Scientist: The target is a protein containing the N-terminal domain of a type I restriction enzyme R protein. Its site combines a helical face with a neighboring strand and loop, and the binder is a 94-residue minibinder.

Target sequence: MQKLNFPTYTFRFKNSENKVSIFDEIRKKFIVLTPEEWVRQNVICFLLEEKKYPKSYINVEKIIKINGLTKRYDIVVFEPNGKIFLLIECKAPEVPISQNTFDQIARYNIVLEAKYLMVTNGLNHYFCKMDFENQKYLFLKELPEFIK

Starting binder: MKDPAARNLLRQASAIIRREAGRLPGSRRRRVLELVDELEEAGRREDFDRMFQILLEIARAFGIPQSFKEEIRRASERGSWIKAAAYLSMVVEQ

Here is the predicted structure of the unmutated complex.
């Protein structure tokens, strides 16, 4: 596995038919391991182990319907009140994170209204707080603590 | 337009709408491209009423279902052209 800019976590792997699969603790199943999935699984562990986010509020590959729009998102963290606390976009490590990457998730977020955004390729991590009054995002040094 | 974030969103939405217009028949494609040019000019003038008008005309040219047009109209009533433009760009790229 490529080394990522995360602590080393313990994962469950399965080999089947020339494929390696990784166990997803949220979806409770093995997922075919790709470079992007490797990043996604490390982000999930980061949320659970480093930030102590409640597992029940973390959703992976979530389909969200808003006013007839349907779209799948990599990782979505909800608040207890049903609003979106954090929206996360995961890229494979070889994919550079550009302004365009962040602009696209910010555009989606004008509709979703998630409080925070994260974009990562596993090597570089970016965190933002949304400022809805001024319609911009403010970069943060670290991911916020979950609202308890 | 003075707000850099709003300017960036308009640029993004315009690019997406132009790209998706490529799938429309000739005269409708030409009309959408003209409307996007007008949208950007209206944005430079901060003519927000005109921008809403143009966004609805673009939606009509794409044949977007009435429920989506109602959402764009609702955003107009709240004075949020940014929400209307973002919403339309997401609808046309589906």
């Amino acid at each position: 596995m490529q080394k990522l800019n995360f602590p080393t976590y313990t994962f469950r792997f399965k080999n089947s038919e020339n494929k390696v699969s990784i166990f997803d603790e949220i979806r409770k199943k093995f997922i075919v391991l790709t470079p992007e999935e490797w990043v996604r699984q490390n982000v999930i562990c980061f949320l659970l182990e480093e930030k102590k986010y409640p597992k029940s509020y973390i959703n992976v590959e979530k389909i969200i319907k808003i006013n007839g729009l349907t779209k799948r998102y990599d990782i979505v963290v909800f608040e207890p009140n049903g609003k979106i606390f954090l929206l996360i976009e995961c890229k494979a490590p070889e994919v550079p994170i550009s302004q365009n990457t962040f602009d696209q998730i910010a555009r989606y977020n004008i509709v979703l209204e998630a409080k925070y955004l994260m974009v990562t390729n596993g090597l570089n991590h970016y965190f933002c707080k949304m400022d809805f009054e001024n319609q911009k995002y403010l970069f943060l040094k670290e991911l916020p603590e979950f609202i308890k | 337009m003075k707000d850099p974030a709003a300017r960036n969103l308009l640029r993004q939405a315009s690019a997406i709408i132009r790209r998706e217009a490529g799938r429309l028949p000739g005269s409708r494609r030409r009309r959408v491209l003209e409307l996007v040019d007008e949208l950007e000019e209206a944005g430079r003038r901060e003519d927000f009423d005109r921008m809403f008008q143009i966004l609805l005309e673009i939606a009509r040219a794409f044949g977007i279902p009435q429920s989506f047009k109602e959402e764009i109209r609702r955003a107009s009533e709240r004075g949020s052209w940014i929400k209307a433009a973002a919403y339309l760009s997401m609808v046309v790229e589906q």

How do they meet?

Colleague: All structures and changes in binding here are computed from predicted interfaces, not measured. Binder helices 1 and 5 lie against the target's helical face, around Asp103, Arg107 and Ile110. Helices 4 and 5 meet the target's Asn67, Gly68 and Leu69.

Scientist: The first trial edits the binder with Gly26→Ser. What happens?

Colleague: It is predicted to be tolerated, with no real change. Neither residue makes a lasting target contact from this spot in helix 2. The starting design stays the running best.

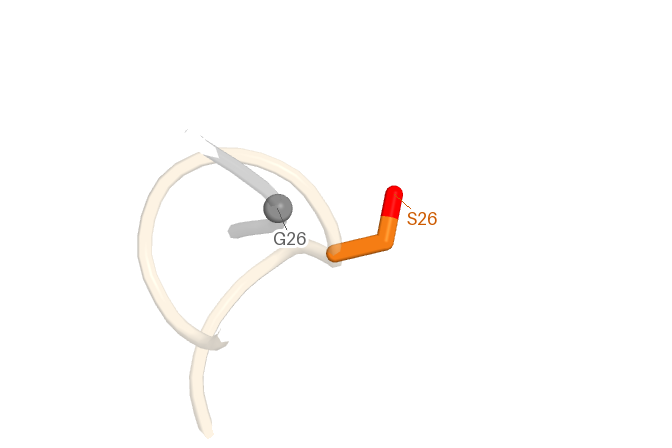
Gly26→Ser, with the old residue gray and the new orange; target residues, blue in close-ups, are too distant to appear. Dashes in these pictures mark polar contacts in a single prediction; the discussion ignores those that don't recur across predictions.

Scientist: And Glu71→Arg, in helix 4?

Colleague: Predicted affinity increases, and Arg71 is carried forward. Both residues rest against target Asn67, but arginine hydrogen-bonds to its backbone, plausibly because it can donate to a carbonyl oxygen. Elsewhere, binder Gln12 and Ser89 gain contacts with target Arg107, while binder Ile82, Lys83 and Gln94 lose some packing.

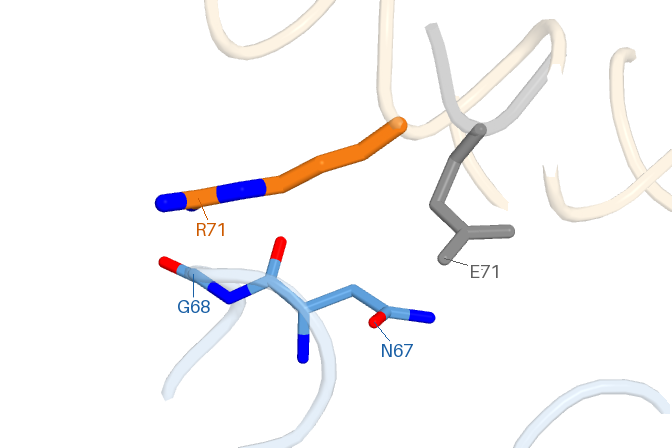
Glu71→Arg beside target Asn67 and Gly68.

Scientist: What about Asp3→Arg, Leu9→Arg and Ala86→Ile together?

Colleague: They are predicted to be severely damaging, leaving no reliable bound arrangement. Binder Leu9 and Ala86 both sit against target Ile110, while Asp3 only grazes target Asn134. Charge or extra bulk may disturb that hydrophobic patch, but no edit is isolated.

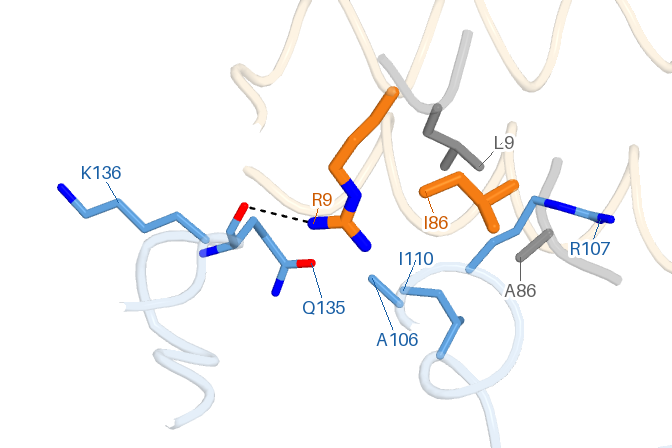
Leu9→Arg and Ala86→Ile near target Arg107 and Ile110.

Scientist: How do Asn8→Lys, Leu9→Ile and Phe68→Asp fare?

Colleague: This design greatly underperforms the running best in silico, and its placement is uncertain. Beforehand, Asn8 touches target Asp103, Leu9 lies against target Arg107 and Ile110, and Phe68 brushes target Asn67 and Leu69. Any of the edits could be responsible.

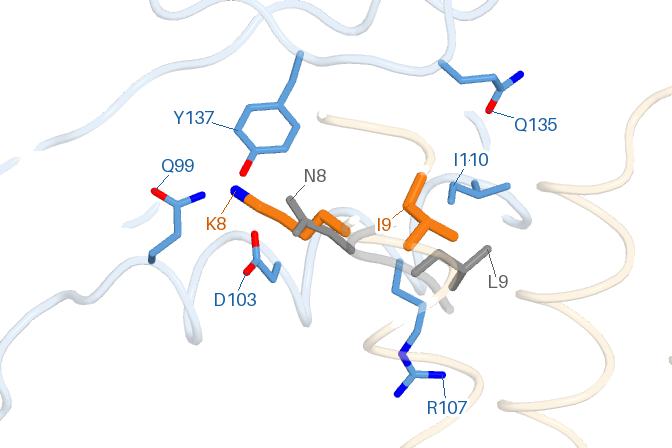
Leu9→Ile and Asn8→Lys near target Asp103, Arg107 and Ile110.

Scientist: And Asn8→Lys alone?

Colleague: Predicted affinity decreases sharply, so this edit suffices for a large loss. Lysine looks like a natural partner for target Asp103, yet no dependable complex emerges. The position may need asparagine's compactness.

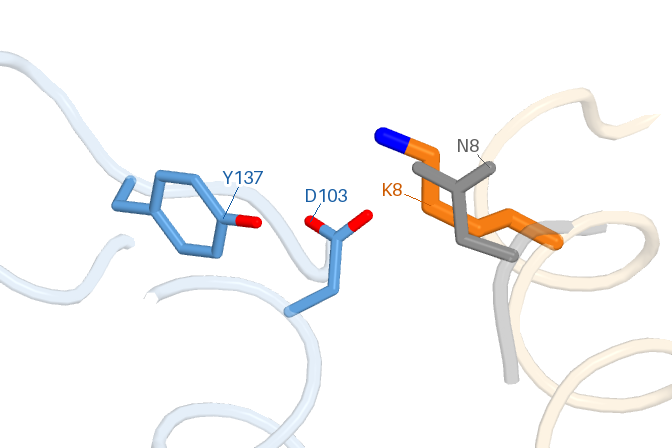
Asn8→Lys with target Asp103 and Tyr137.

Scientist: What follows from Arg11→Tyr, Phe68→Leu and Ala86→Val?

Colleague: The combination is predicted to be very damaging, with no clear docking. Tyrosine cannot keep Arg11's salt bridge to target Asp103, valine may crowd target Ile110, and leucine removes the ring near target Leu69. Their effects cannot be separated.

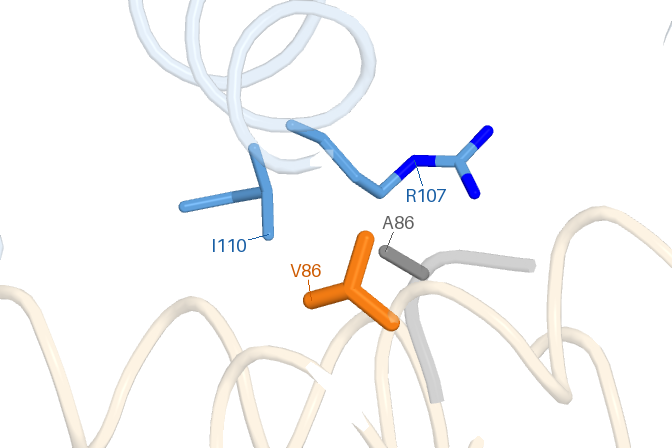
Ala86→Val beside target Arg107 and Ile110.

Scientist: What does Phe68→Asp do by itself?

Colleague: Predicted affinity decreases steeply, and the binder has no convincing placement. Phe68's faint contacts with target Asn67 and Leu69 do not explain that. Perhaps the ring supports the binder's own packing, or a charge is costly there.

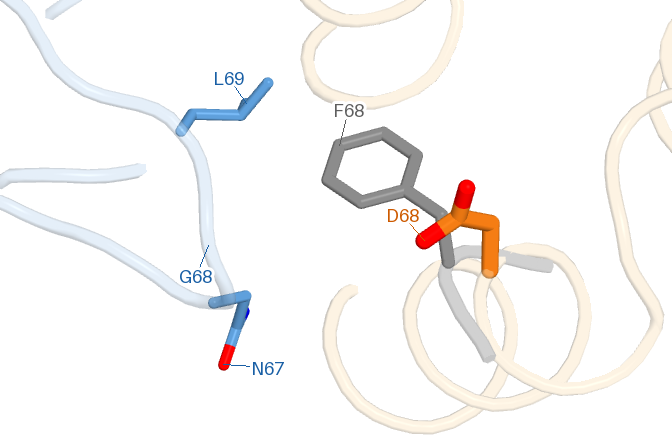
Phe68→Asp near target Asn67, Gly68 and Leu69.

Scientist: And Asn8→Tyr?

Colleague: It underperforms badly in silico, with no trustworthy pose. Both an aromatic ring and a long cation now do poorly beside target Asp103, suggesting limited room.

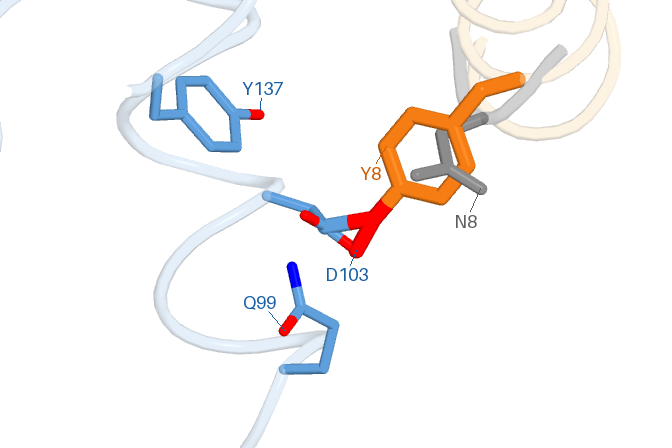
Asn8→Tyr with target Gln99, Asp103 and Tyr137.

Scientist: The next trial combines Arg71→Leu, Tyr87→Ser and Ser89→Glu. What is predicted?

Colleague: Predicted affinity decreases greatly, and the interface is unresolved. Binder Arg71 and Tyr87 normally hydrogen-bond to target Asn67, and Ser89 to target Arg107. Leucine's side chain cannot hydrogen-bond, and serine lacks tyrosine's reach to target Val111. Any attraction between glutamate and Arg107 apparently fails to compensate.

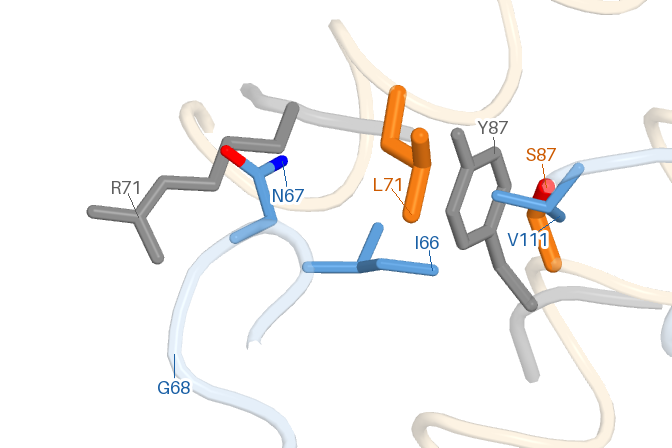
Tyr87→Ser and Arg71→Leu near target Asn67 and Val111.

Scientist: How about Leu9→Ile, Arg23→Lys and Trp81→Phe?

Colleague: This design outperforms the running best in silico, and all three edits are kept. Ile9 preserves leucine's packing against target Arg107 and Ile110, while binder positions 23 and 81 have no stable target contact before or after. Binder Arg71 gains a hydrogen bond to target Asn67, and Gln94 regains target Leu69, but a salt bridge to target Glu113 and some Arg107 contacts disappear. No single edit can take the credit.

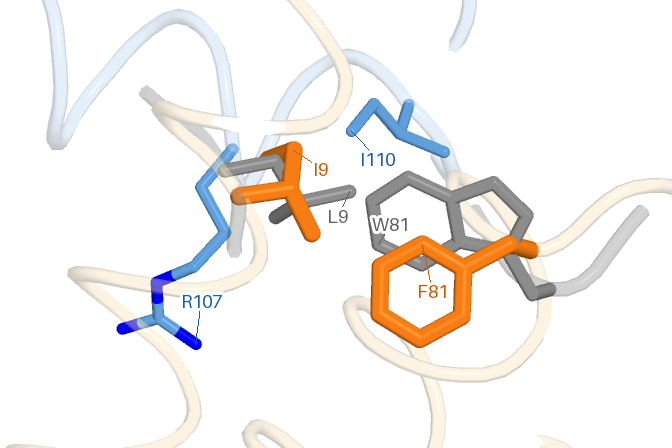
Leu9→Ile and Trp81→Phe, shown with target Arg107 and Ile110.

Scientist: What of Ile16→Val, Phe68→Tyr and Arg71→Asp?

Colleague: Together they are predicted to be strongly damaging. Tyr68 adds a hydrogen bond to the backbone of target Gly68, but the shorter Val16 nearly loses target Arg107, and Asp71 touches target Asn67 without arginine's hydrogen bond. Those losses may outweigh the gain.

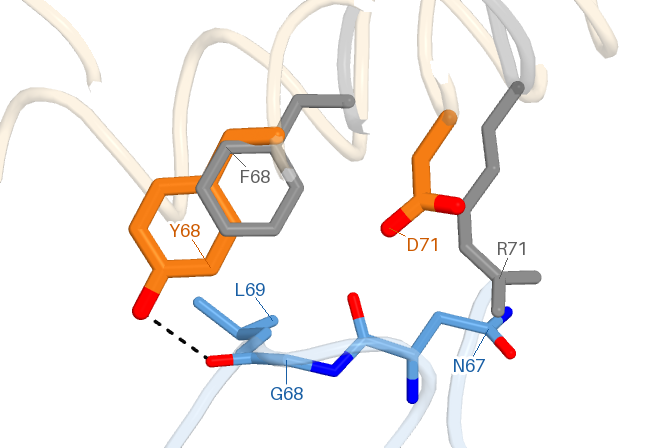
Phe68→Tyr and Arg71→Asp beside target Asn67, Gly68 and Leu69.

Scientist: And Phe68→Trp, Arg71→Leu and Met90→Ala?

Colleague: Predicted affinity decreases. Trp68 trades contact with target Gly68 for packing against Asn67, Leu69 and Val111, plus a hydrogen bond to Asn67's backbone. However, Leu71 only skims target Asn67, and Ala90 keeps target Tyr108 while losing methionine's reach to Leu69 and Val111. The larger ring seems not to make up for that.

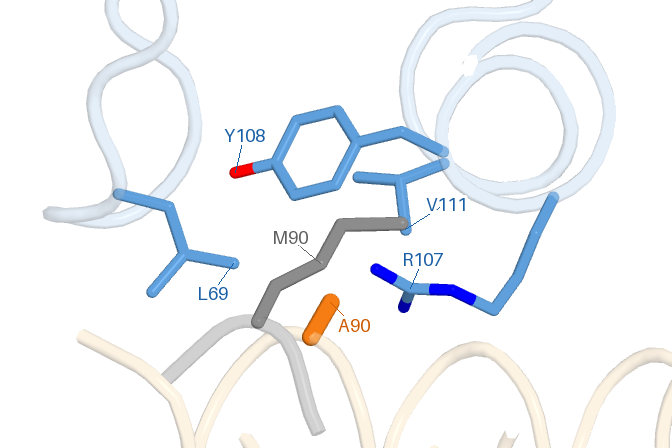
Met90→Ala among target Leu69, Tyr108 and Val111.

Scientist: How does Asn8→Lys do on the current running best?

Colleague: It underperforms by a wide margin in silico. Lysine replaces asparagine's hydrogen bond to target Asp103 with a salt bridge, but binder Arg11 loses its own bridge to that residue, and Ile9 loses target Ile110. The new charge may simply displace an existing partner.

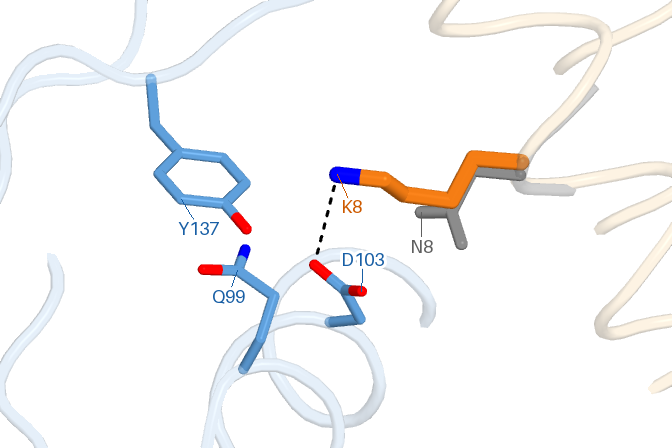
Asn8→Lys near target Gln99, Asp103 and Tyr137.

Scientist: What about Gln12→Tyr, Lys83→Trp and Ser89→Asp?

Colleague: Predicted affinity decreases drastically, with no credible complex. Binder Gln12 hydrogen-bonds to target Asp103's backbone and lies against Arg107, which binder Ser89 also hydrogen-bonds. Lys83 hardly reaches target Ile110. Disruption of the polar network is plausible, though no edit is isolated.

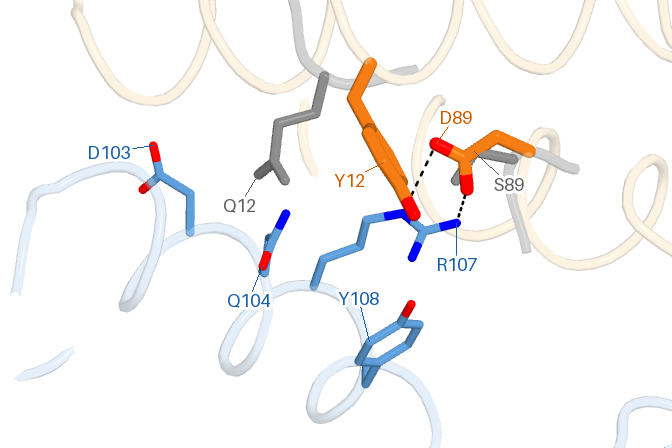
Gln12→Tyr and Ser89→Asp around target Asp103 and Arg107.

Scientist: And Asn8→Gln, Gln12→Arg and Phe68→Tyr?

Colleague: They are predicted to be highly damaging, and the pose is uncertain. The first two lengthen side chains that hydrogen-bond to target Asp103, and Arg12 could repel target Arg107. Tyrosine's effect beside target Gly68 cannot be separated out.

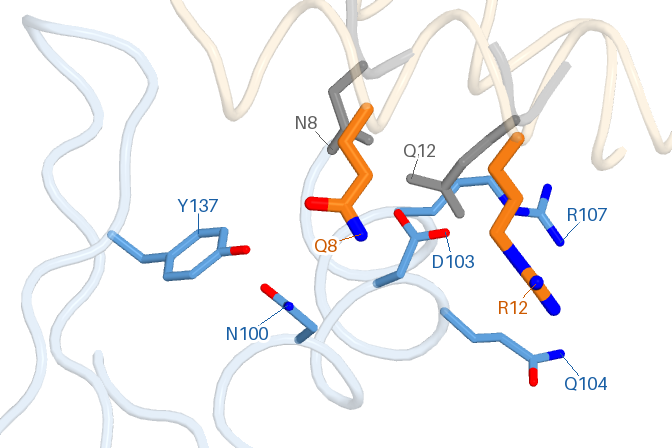
Gln12→Arg and Asn8→Gln near target Asp103, Gln104 and Arg107.

Scientist: What does Ile72→Tyr do in helix 4?

Colleague: It is predicted to be advantageous and joins the running best. Isoleucine has no persistent target contact, whereas tyrosine hydrogen-bonds to target Asn67, probably thanks to its reach and hydroxyl. Binder Gln12 regains its hydrogen bond to target Arg107, and binder Arg78 and Lys83 bond to the backbones of target Asn134 and Ile110, respectively. Phe68 loses target Gly68.

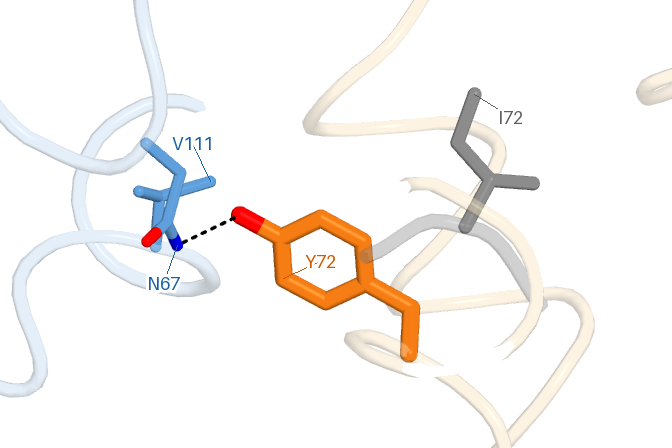
Ile72→Tyr near target Asn67 and Val111, with the old binder overlaid on the new pose.

Scientist: And Ala75→Arg?

Colleague: Predicted affinity is essentially unchanged, so alanine stays. Neither side chain engages the target consistently from this binder loop.

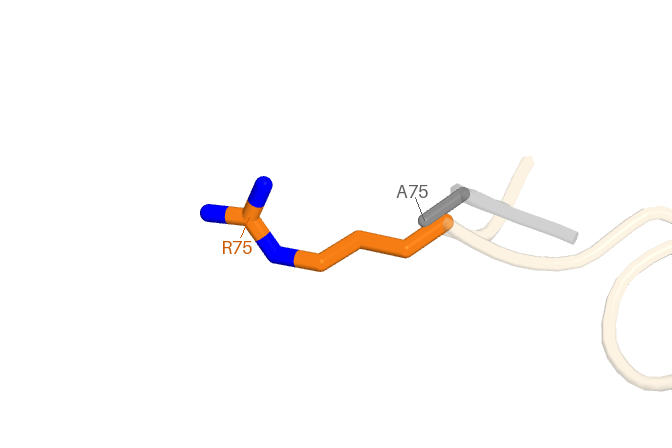
Ala75→Arg, with no target residue near enough to draw.

Scientist: What happens with Asn8→Lys, Phe62→Glu and Phe68→Asp?

Colleague: The design underperforms heavily in silico, without a reliable pose. Asn8, which hydrogen-bonds to target Asp103, is replaced, and Lys8 and Asp68 are each already predicted to be damaging alone. Neither phenylalanine steadily touches the target now, and the effect of Glu62 in helix 3 is unknown.

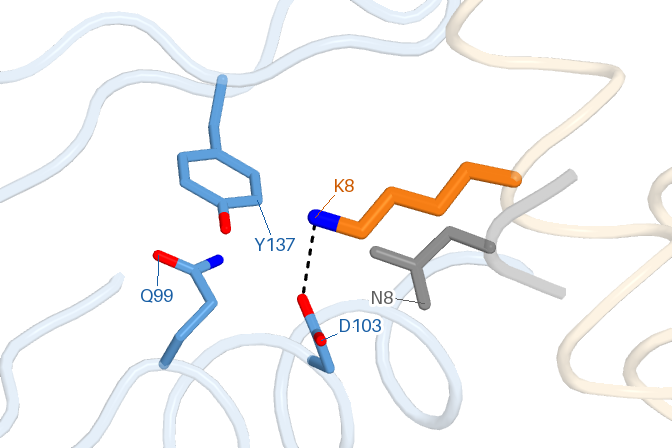
Asn8→Lys beside target Gln99, Asp103 and Tyr137.

Scientist: Which design is best overall?

Colleague: The one carrying Leu9→Ile, Arg23→Lys, Glu71→Arg, Ile72→Tyr and Trp81→Phe. It far outperforms the start in silico, with a confidently predicted interface.

Final binder: MKDPAARNILRQASAIIRREAGKLPGSRRRRVLELVDELEEAGRREDFDRMFQILLEIARAFGIPQSFKERYRRASERGSFIKAAAYLSMVVEQ

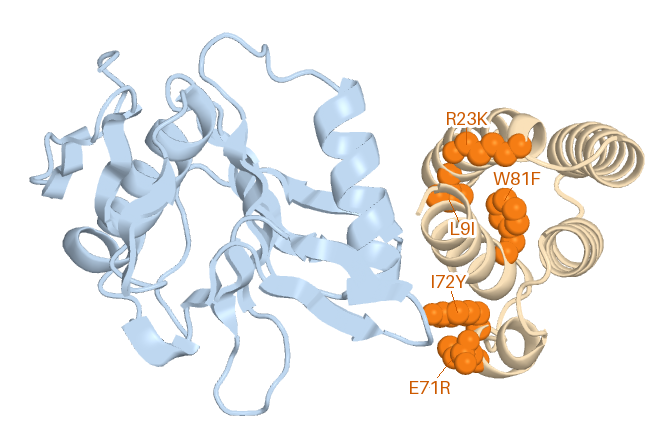
The final complex, with the target pale blue, the binder pale orange and the changed side chains as orange spheres.

Scientist: So what does this target want from a binder?

Colleague: At target Asn67, the predictions favor long hydrogen-bonding side chains: binder Arg71 and Tyr72, each supported by a single-edit trial, alongside Tyr87. At target Asp103, they favor compact Asn8, with Arg11 supplying the salt bridge and Gln12 the backbone hydrogen bond. Target Arg107 is held by binder Gln12, Ser89 and Glu93, with Ile9 and Ile16 packed alongside. The target's hydrophobic Leu69, Tyr108, Ile110 and Val111 are covered by nonpolar binder residues, including Ile82, small Ala86, long Met90 and Val91, though none of these is tested alone.

The predictions disfavor larger residues at binder position 8, even with a complementary charge, and aspartate at 68, however little Phe68 touches the target. They also argue against combinations that shorten hydrophobic contacts, crowd target Ile110 or give up Arg71's hydrogen bond to target Asn67.